Antibody Fv variants against a bacterial glutaredoxin

A tyrosine lying between the two active-site cysteines marks the surface of bacterial glutaredoxin that this antibody Fv is modelled to cover. All structures and effects on binding described here come from computation, not from measurement.

Target sequence: MSQPEITIYSTLVCPYCVAAKNFLKSKNLEWKEIRIDLDPAEREKMMARAKRTSVPQIFVGDVHVGGYDDMMALHREGKFEPLLAGSKE

Starting Fv: VH: EVQLVQSGAEVKKPGSSVKVSCKASGYTFTYYAIHWVRQAPGQGLEWIGEIDPNDGYTKYNQKFKDRATLTVDKSTSTAYMELSSLRSEDTAVYYCARLKEYYTPDEEEVWGQGTLVTVSS VL: DIQMTQSPSSVSASVGDRVTITCKASQSILGVIAWYQQKPGKSPKLLIYKAGNLYSGVPSRFSDSGSGTDFTLTISSLQPEDFATYFCQQEGERSYTFGGGTKVEIK

A model of the two together, with the target as the first chain:
Amino acid sequence: MSQPEITIYSTLVCPYCVAAKNFLKSKNLEWKEIRIDLDPAEREKMMARAKRTSVPQIFVGDVHVGGYDDMMALHREGKFEPLLAGSKE
Amino acid sequence: EVQLVQSGAEVKKPGSSVKVSCKASGYTFTYYAIHWVRQAPGQGLEWIGEIDPNDGYTKYNQKFKDRATLTVDKSTSTAYMELSSLRSEDTAVYYCARLKEYYTPDEEEVWGQGTLVTVSS
Amino acid sequence: DIQMTQSPSSVSASVGDRVTITCKASQSILGVIAWYQQKPGKSPKLLIYKAGNLYSGVPSRFSDSGSGTDFTLTISSLQPEDFATYFCQQEGERSYTFGGGTKVEIK
Repeated sequence: MSQPEITIYSTLVCPYCVAAKNFLKSKNLEWKEIRIDLDPAEREKMMARAKRTSVPQIFVGDVHVGGYDDMMALHREGKFEPLLAGSKE
Repeated sequence: EVQLVQSGAEVKKPGSSVKVSCKASGYTFTYYAIHWVRQAPGQGLEWIGEIDPNDGYTKYNQKFKDRATLTVDKSTSTAYMELSSLRSEDTAVYYCARLKEYYTPDEEEVWGQGTLVTVSS
Repeated sequence: DIQMTQSPSSVSASVGDRVTITCKASQSILGVIAWYQQKPGKSPKLLIYKAGNLYSGVPSRFSDSGSGTDFTLTISSLQPEDFATYFCQQEGERSYTFGGGTKVEIK
């Protein structure tokens, strides 16, 4: 069973995007990075999908995790790791 | 032209609340966060918080999180900052702002004109 | 919880002087600093945003430098319209922090 694709919407100058990627790297997880500063259409897609205007925005499959602080909150509650088990909810 | 227009000055008693409005025009309101910053007389700038008008997601300076409430009304393109349990040290000019992001080069940074809130008995 | 300590609190200078203002972060940051100018009774005006980008219409005599904990704003040749108060501002995911300000006054 494969892990769900992890997506991070980011920009070049984004301290919390770096922090989010470092957390995922520390868990030996891979991600797809979407640079909204390189493609304005991707910012439109991020806002529609996440209902947020800022980066980072993190998805596990189709599940919106939120930003770095949201991901860390889920992790502290033990709720991030179950998303990686291939559940699509 | 992009504008943020704030409500007028207010005089409040200690213990009461104030709600300052910030009406946006000239851009798509839901595309950009609104920040709130205050400045006491003769003092520096102090960030209160921000609100993402798309879904109402908020972030607060820890100093204010128990007393400040940020909201938006998307139908009128208006942001609000409410500060409760007012003290004399809350006397300040309160600003709303749309801050500049480098990845959107057509955007300018815009500040409201400021709203003086005076807290006195 | 990053504190920004700005110095000096004021400086007296003449037109044509080089003025340097510093901000020190309480811990290392990822280098994202903005600089603002404010004149009495006016809203703050952005000068430099996000790692040294000069805001539109800001003269090239304004520049910044620094990384980690130490950041500077430099006015290479002070002009009459530059007498104002200057603030640094750090952007974080959870909060924004301003320095205490530096008032640049006529000598």

Binder residues are labelled HC (heavy chain) or LC (light chain), and unlabelled residues belong to the target. Numbering is sequential along each chain. Each variant is compared with the template, the best design up to that point.

The first variant combines LC Leu30 to Met with LC Gly92 to Val and ranks level with the starting Fv, which remains the template. In CDR-L1, methionine reaches Pro15 and Val18, where leucine has no stable contact. In CDR-L3, valine only grazes Tyr16, as glycine does, and the neighbouring LC Glu93 loses its packing against Tyr68.

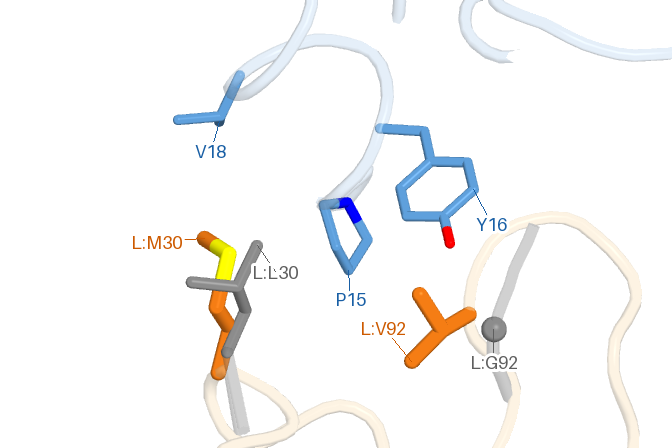
LC Leu30 to Met and LC Gly92 to Val near Pro15, Tyr16 and Val18, with old side chains gray, new ones orange and target residues blue. In every panel, a dashed line is a polar contact in that particular model; the discussion ignores those that don't recur across predictions.

HC Tyr103 to His with LC Leu30 to Ile ranks higher and becomes the template. In CDR-H3, tyrosine lies against Thr11, Ile36, Asp37 and Arg43, whereas the smaller histidine settles on the loop residues Ser54 and Val55. Isoleucine meets Pro15, Tyr16, Ala19 and Tyr68, a largely nonpolar helical patch suited to a branched aliphatic side chain. Either mutation, or both, could account for the gain.

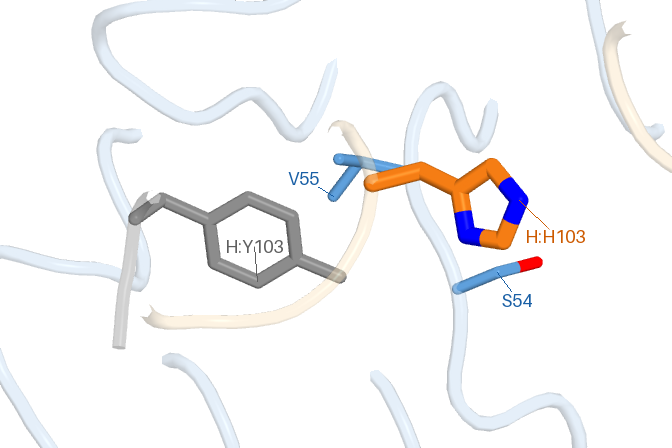
HC Tyr103 to His beside Ser54 and Val55, with the old binder overlaid on the new pose.

Pairing HC Asp55 to Glu with HC Tyr102 to Ile is predicted to be tolerated, and the template stands. The longer acid in CDR-H2 still touches Lys51 but loses the salt bridge to Arg52. Isoleucine keeps Pro15 while giving up Cys14 and a backbone hydrogen bond to Thr11. A new hydrogen bond from the LC Glu93 backbone to Tyr16 may partly compensate.

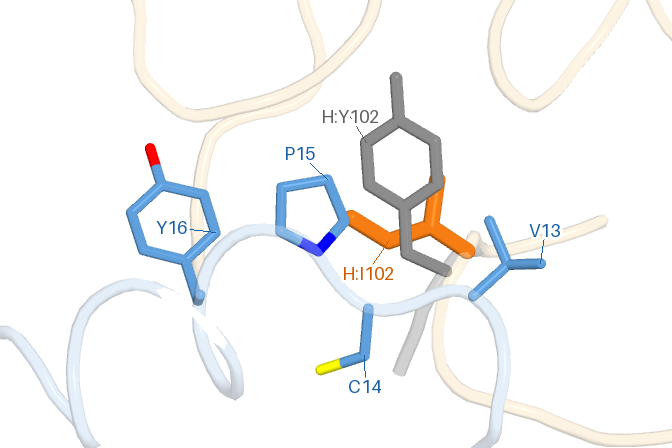
HC Tyr102 to Ile with Val13, Cys14, Pro15 and Tyr16.

HC Asp52 to Asn together with LC Ile30 to Gln ranks far lower. No reliable pose emerges, so any explanation rests on the template. There, the aspartate hydrogen-bonds to both the backbone and side chain of Thr53, which a neutral amide may do less well. Glutamine would also bring a polar group onto the patch around Pro15 and Ala19.

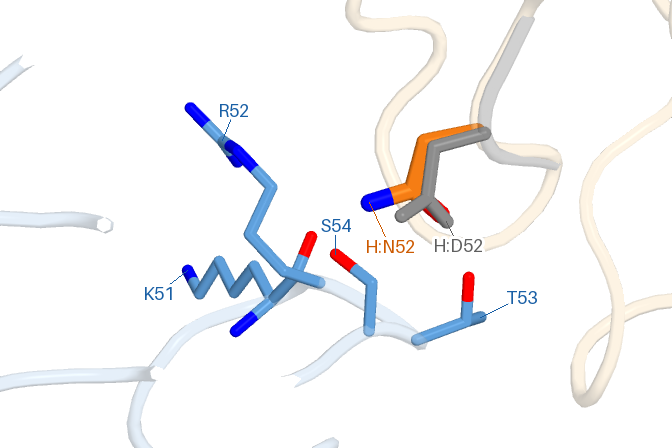
HC Asp52 to Asn near Lys51, Arg52, Thr53 and Ser54, with the variant overlaid on the earlier design's pose.

On its own, HC Tyr31 to Asp is predicted to weaken binding. This CDR-H1 tyrosine rests on the helical residues Glu44 and Met47 and hydrogen-bonds to Glu44. Aspartate retains only the backbone hydrogen bond to Arg43 and puts a negative charge near Glu44, so lost packing and repulsion probably both contribute.

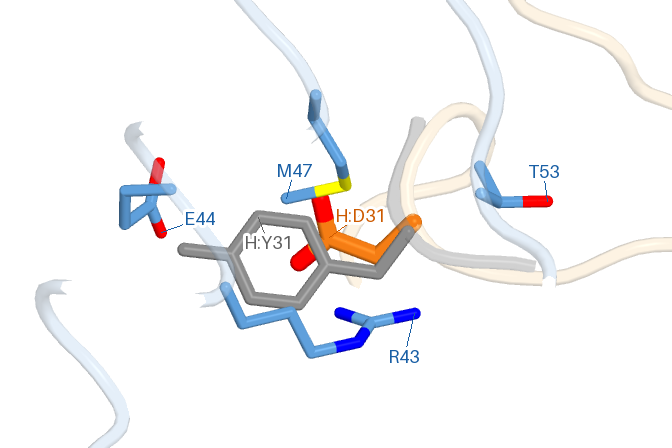
HC Tyr31 to Asp with Arg43, Glu44 and Met47.

LC Arg94 to Asn is superior by the score and is carried forward. In the template, this CDR-L3 arginine hydrogen-bonds to Ser54, while asparagine bonds to Asp69 instead. A short, neutral side chain may be less costly to hold in place than a long, flexible one.

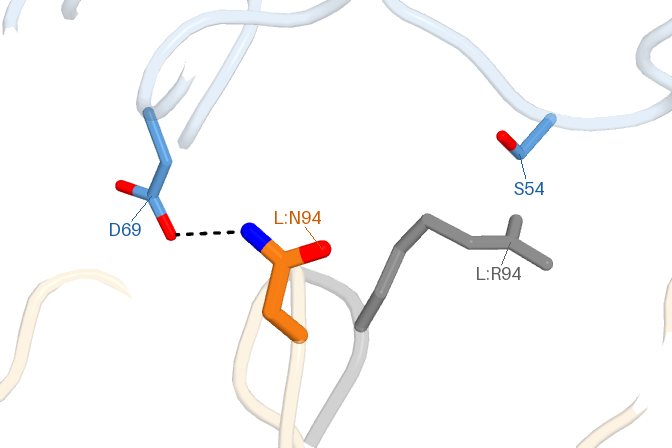
LC Arg94 to Asn with Ser54 and Asp69.

The combination of HC Asp52 to Leu and HC His103 to Thr is predicted to be severely damaging. Leucine still lies against Arg52 and Thr53 but cannot supply the aspartate's hydrogen bonds, and the nearby HC Asn54 and HC Asp55 lose contact with Lys51. Threonine leaves the loop from Thr53 to Val55 for Ile36 and Arg43. Both mutations thus give up contacts with the same target loop, a plausible reason for the large drop.

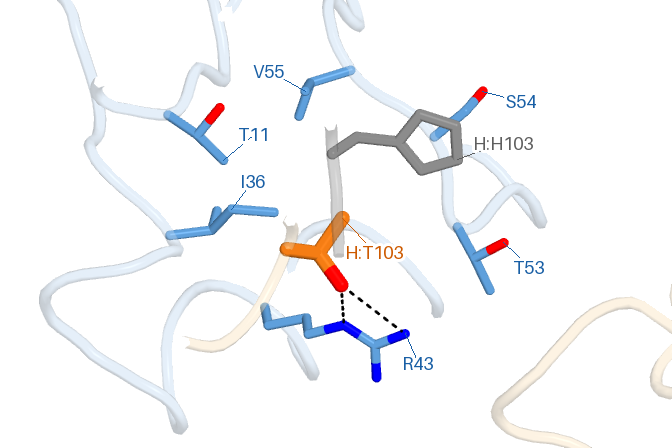
HC His103 to Thr among Ile36, Arg43, Thr53, Ser54 and Val55.

With HC Thr104 to Asn and LC Gly92 to Lys, the design is far inferior by the score. The original residues only brush Arg43 and Tyr16, respectively, and the variant cannot be placed on the target with confidence. A long, charged lysine may fit poorly beside Tyr16, but the cause is unresolved.

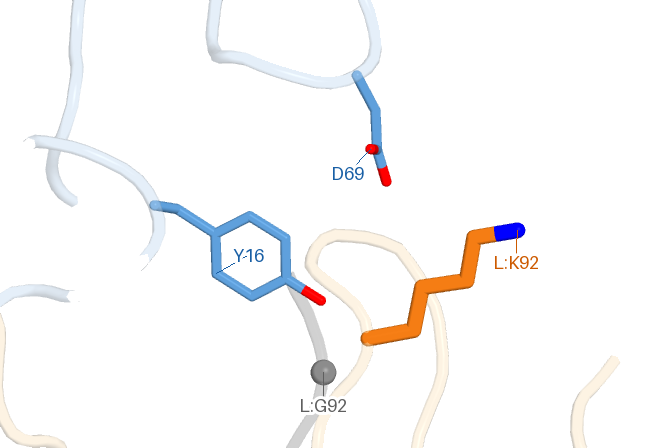
LC Gly92 to Lys near Tyr16 and Asp69.

The single mutation HC Thr104 to Tyr ranks lower. Where threonine scarcely reaches Arg43, tyrosine hydrogen-bonds to it and packs against both it and Ile36. However, HC Tyr102 loses its backbone hydrogen bond to Thr11, suggesting that this version of CDR-H3 accommodates the ring at a cost.

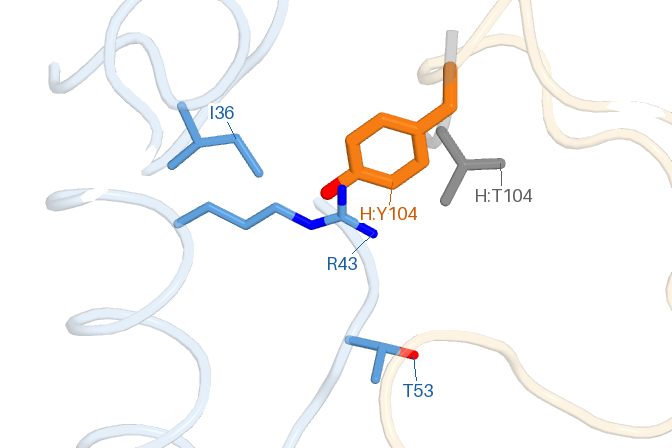
HC Thr104 to Tyr with Ile36, Arg43 and Thr53.

HC Tyr57 to Phe leaves the ranking essentially unchanged and is not adopted. Either ring at this CDR-H2 position lies against Arg52, so the hydroxyl appears dispensable.

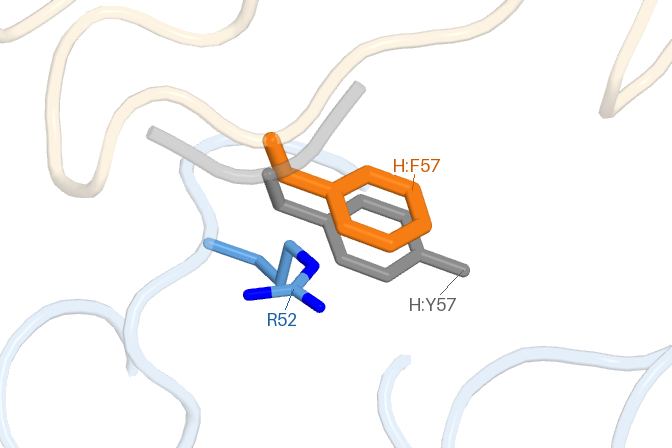
HC Tyr57 to Phe beside Arg52.

A variant carrying HC Tyr102 to Val and LC Ile30 to Leu is inferior by the score. Valine preserves the backbone bond to Thr11 and the contact with Pro15, but no longer reaches Cys14 or Tyr16. Leucine holds Tyr16, Ala19 and Tyr68 while losing Pro15. Thinner coverage of the active site is a likely cause, though the share of each mutation is unknown.

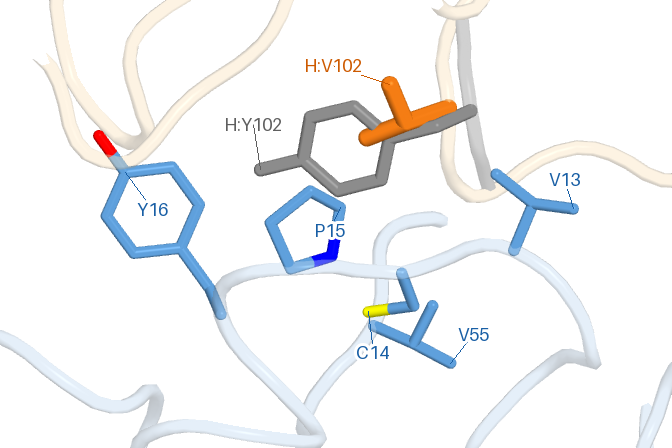
HC Tyr102 to Val with Val13, Cys14, Pro15, Tyr16 and Val55.

HC Tyr31 to Phe plus HC Tyr57 to Trp is predicted to weaken binding. Phenylalanine keeps the packing on Glu44 and Met47 but lacks the hydroxyl that bonds to Glu44. Tryptophan still contacts Arg52, whose salt bridge shifts from HC Asp55 to HC Asp52, and LC Asn94 loses its bond to Asp69. The missing hydrogen bonds may explain the decline.

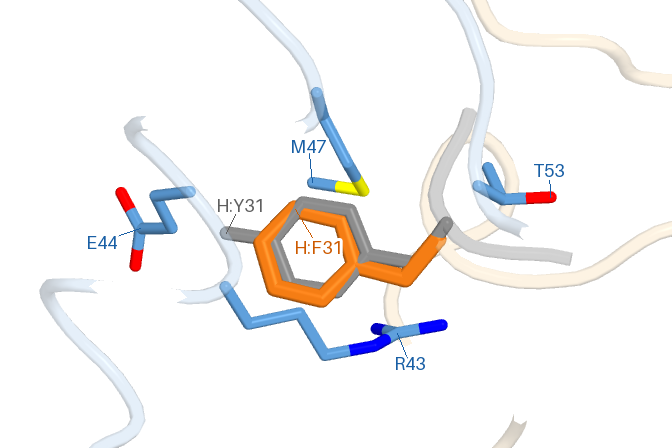
HC Tyr31 to Phe with Arg43, Glu44 and Met47.

Introducing HC Pro105 to Ser alongside LC Asn94 to Arg gives a design that ranks lower. Proline only skims Asp37 and serine makes no lasting contact, although the exchange may loosen CDR-H3. Arginine trades the hydrogen bond to Asp69 for a salt bridge with Asp70. The result agrees with the earlier preference for asparagine without isolating it.

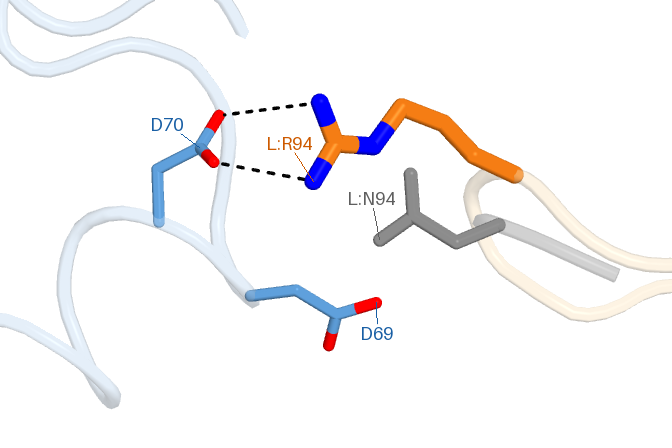
LC Asn94 to Arg with Asp69 and Asp70.

HC Tyr31 to Thr with HC Tyr102 to Glu is predicted to be highly damaging. Threonine keeps the backbone bond to Arg43 but loses Glu44 and Met47. Glutamate gives up the packing on Cys14, Pro15 and Tyr16, a surface probably ill suited to a charge, and makes only glancing contact with Thr11 and Val13. The adjacent HC His103 also loses Val55.

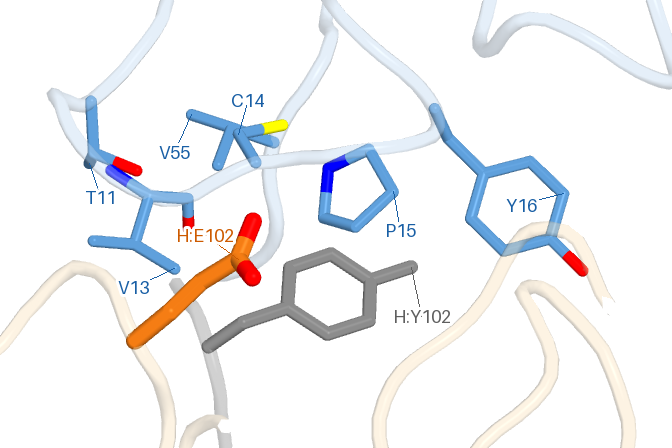
HC Tyr102 to Glu near Thr11, Val13, Cys14, Pro15 and Tyr16.

HC Tyr31 to His is predicted to be tolerated, and the template keeps its tyrosine. Histidine no longer packs against Glu44, but retains the hydrogen bond to it, the backbone bond to Arg43 and the contact with Met47. Taken with the aspartate, phenylalanine and threonine variants, this points to a preference for a ring that can donate a hydrogen bond.

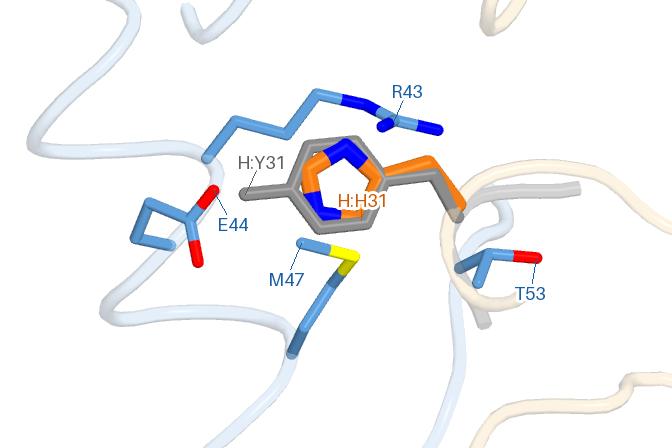
HC Tyr31 to His with Arg43, Glu44 and Met47.

Together, HC Glu101 to Gly and HC Thr104 to Tyr are predicted to be advantageous, and both enter the template. Neither residue at HC position 101 makes a persistent target contact. The new tyrosine again covers Ile36 and Arg43, but now HC Tyr102 keeps its bond to Thr11 and adds Val13 and Val55, while HC Tyr31 gains packing on Arg43. Since the same tyrosine mutation alone ranks lower, glycine may give the loop the freedom to seat the ring, or removing the charge may help.

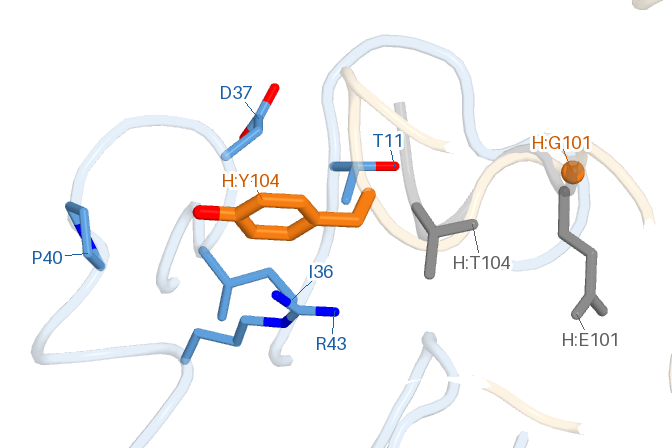
HC Glu101 to Gly and HC Thr104 to Tyr with Thr11, Ile36, Asp37, Pro40 and Arg43.

HC His103 to Tyr combined with LC Ile30 to Leu ranks far lower. Histidine packs against Ser54 and Val55 and hydrogen-bonds to the Val55 backbone, whereas tyrosine turns to Ile36 and Arg43, where it may crowd HC Tyr104. Leucine retains Tyr16 and Ala19 but loses Pro15 and Tyr68. Restoring both starting residues supports the value of the histidine and isoleucine as a pair, without separating them.

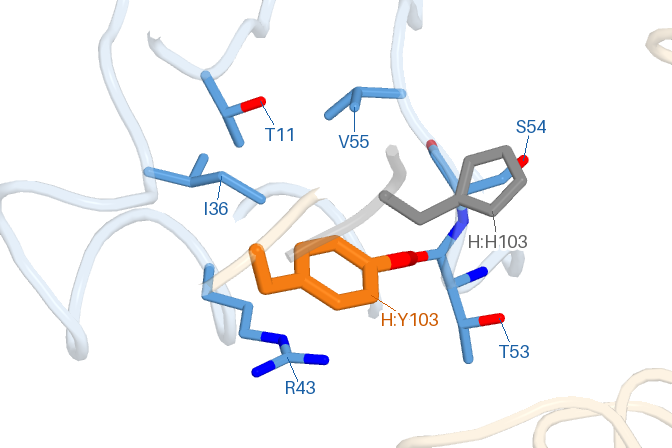
HC His103 to Tyr among Ile36, Arg43, Ser54 and Val55, with the old binder overlaid on the new pose.

The best design overall carries HC Glu101 to Gly, HC Tyr103 to His, HC Thr104 to Tyr, LC Leu30 to Ile and LC Arg94 to Asn. It ranks far higher than the starting Fv, and its interface is predicted with confidence.

Final Fv: VH: EVQLVQSGAEVKKPGSSVKVSCKASGYTFTYYAIHWVRQAPGQGLEWIGEIDPNDGYTKYNQKFKDRATLTVDKSTSTAYMELSSLRSEDTAVYYCARLKGYHYPDEEEVWGQGTLVTVSS VL: DIQMTQSPSSVSASVGDRVTITCKASQSIIGVIAWYQQKPGKSPKLLIYKAGNLYSGVPSRFSDSGSGTDFTLTISSLQPEDFATYFCQQEGENSYTFGGGTKVEIK

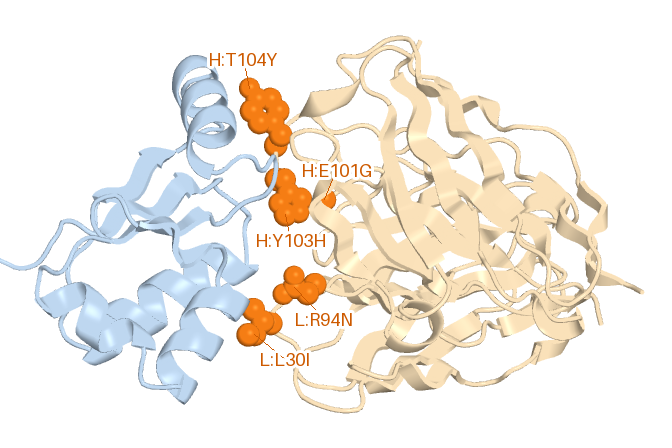
The final complex, with the target pale blue, the binder pale orange and side chains that differ from the start as orange spheres.

The predictions favor a binder that covers the active site with aromatic and aliphatic side chains: HC Tyr102 across Val13 to Tyr16, and LC Ile30 on Pro15, Tyr16, Ala19 and Tyr68. Along the loop from Lys51 to Val55, they favor hydrogen-bonding partners, HC Asp52 for Thr53 and HC His103 for Val55. Support for these four positions comes from paired mutations, in one of which isoleucine at HC position 102 is tolerated. Single mutations point to tyrosine or histidine at HC position 31 for Glu44 and Met47, tyrosine or phenylalanine at HC position 57 for Arg52, and asparagine over arginine at LC position 94 for Asp69. Tyrosine at HC position 104 is favored only when accompanied by HC Gly101.

The predictions argue against an acid facing Glu44 and, less directly, against losing the hydrogen bonds to Thr53 or placing charged or strongly polar side chains on the patch around Pro15. They also disfavor added bulk in CDR-H3 when it comes at the expense of the loop's existing contacts.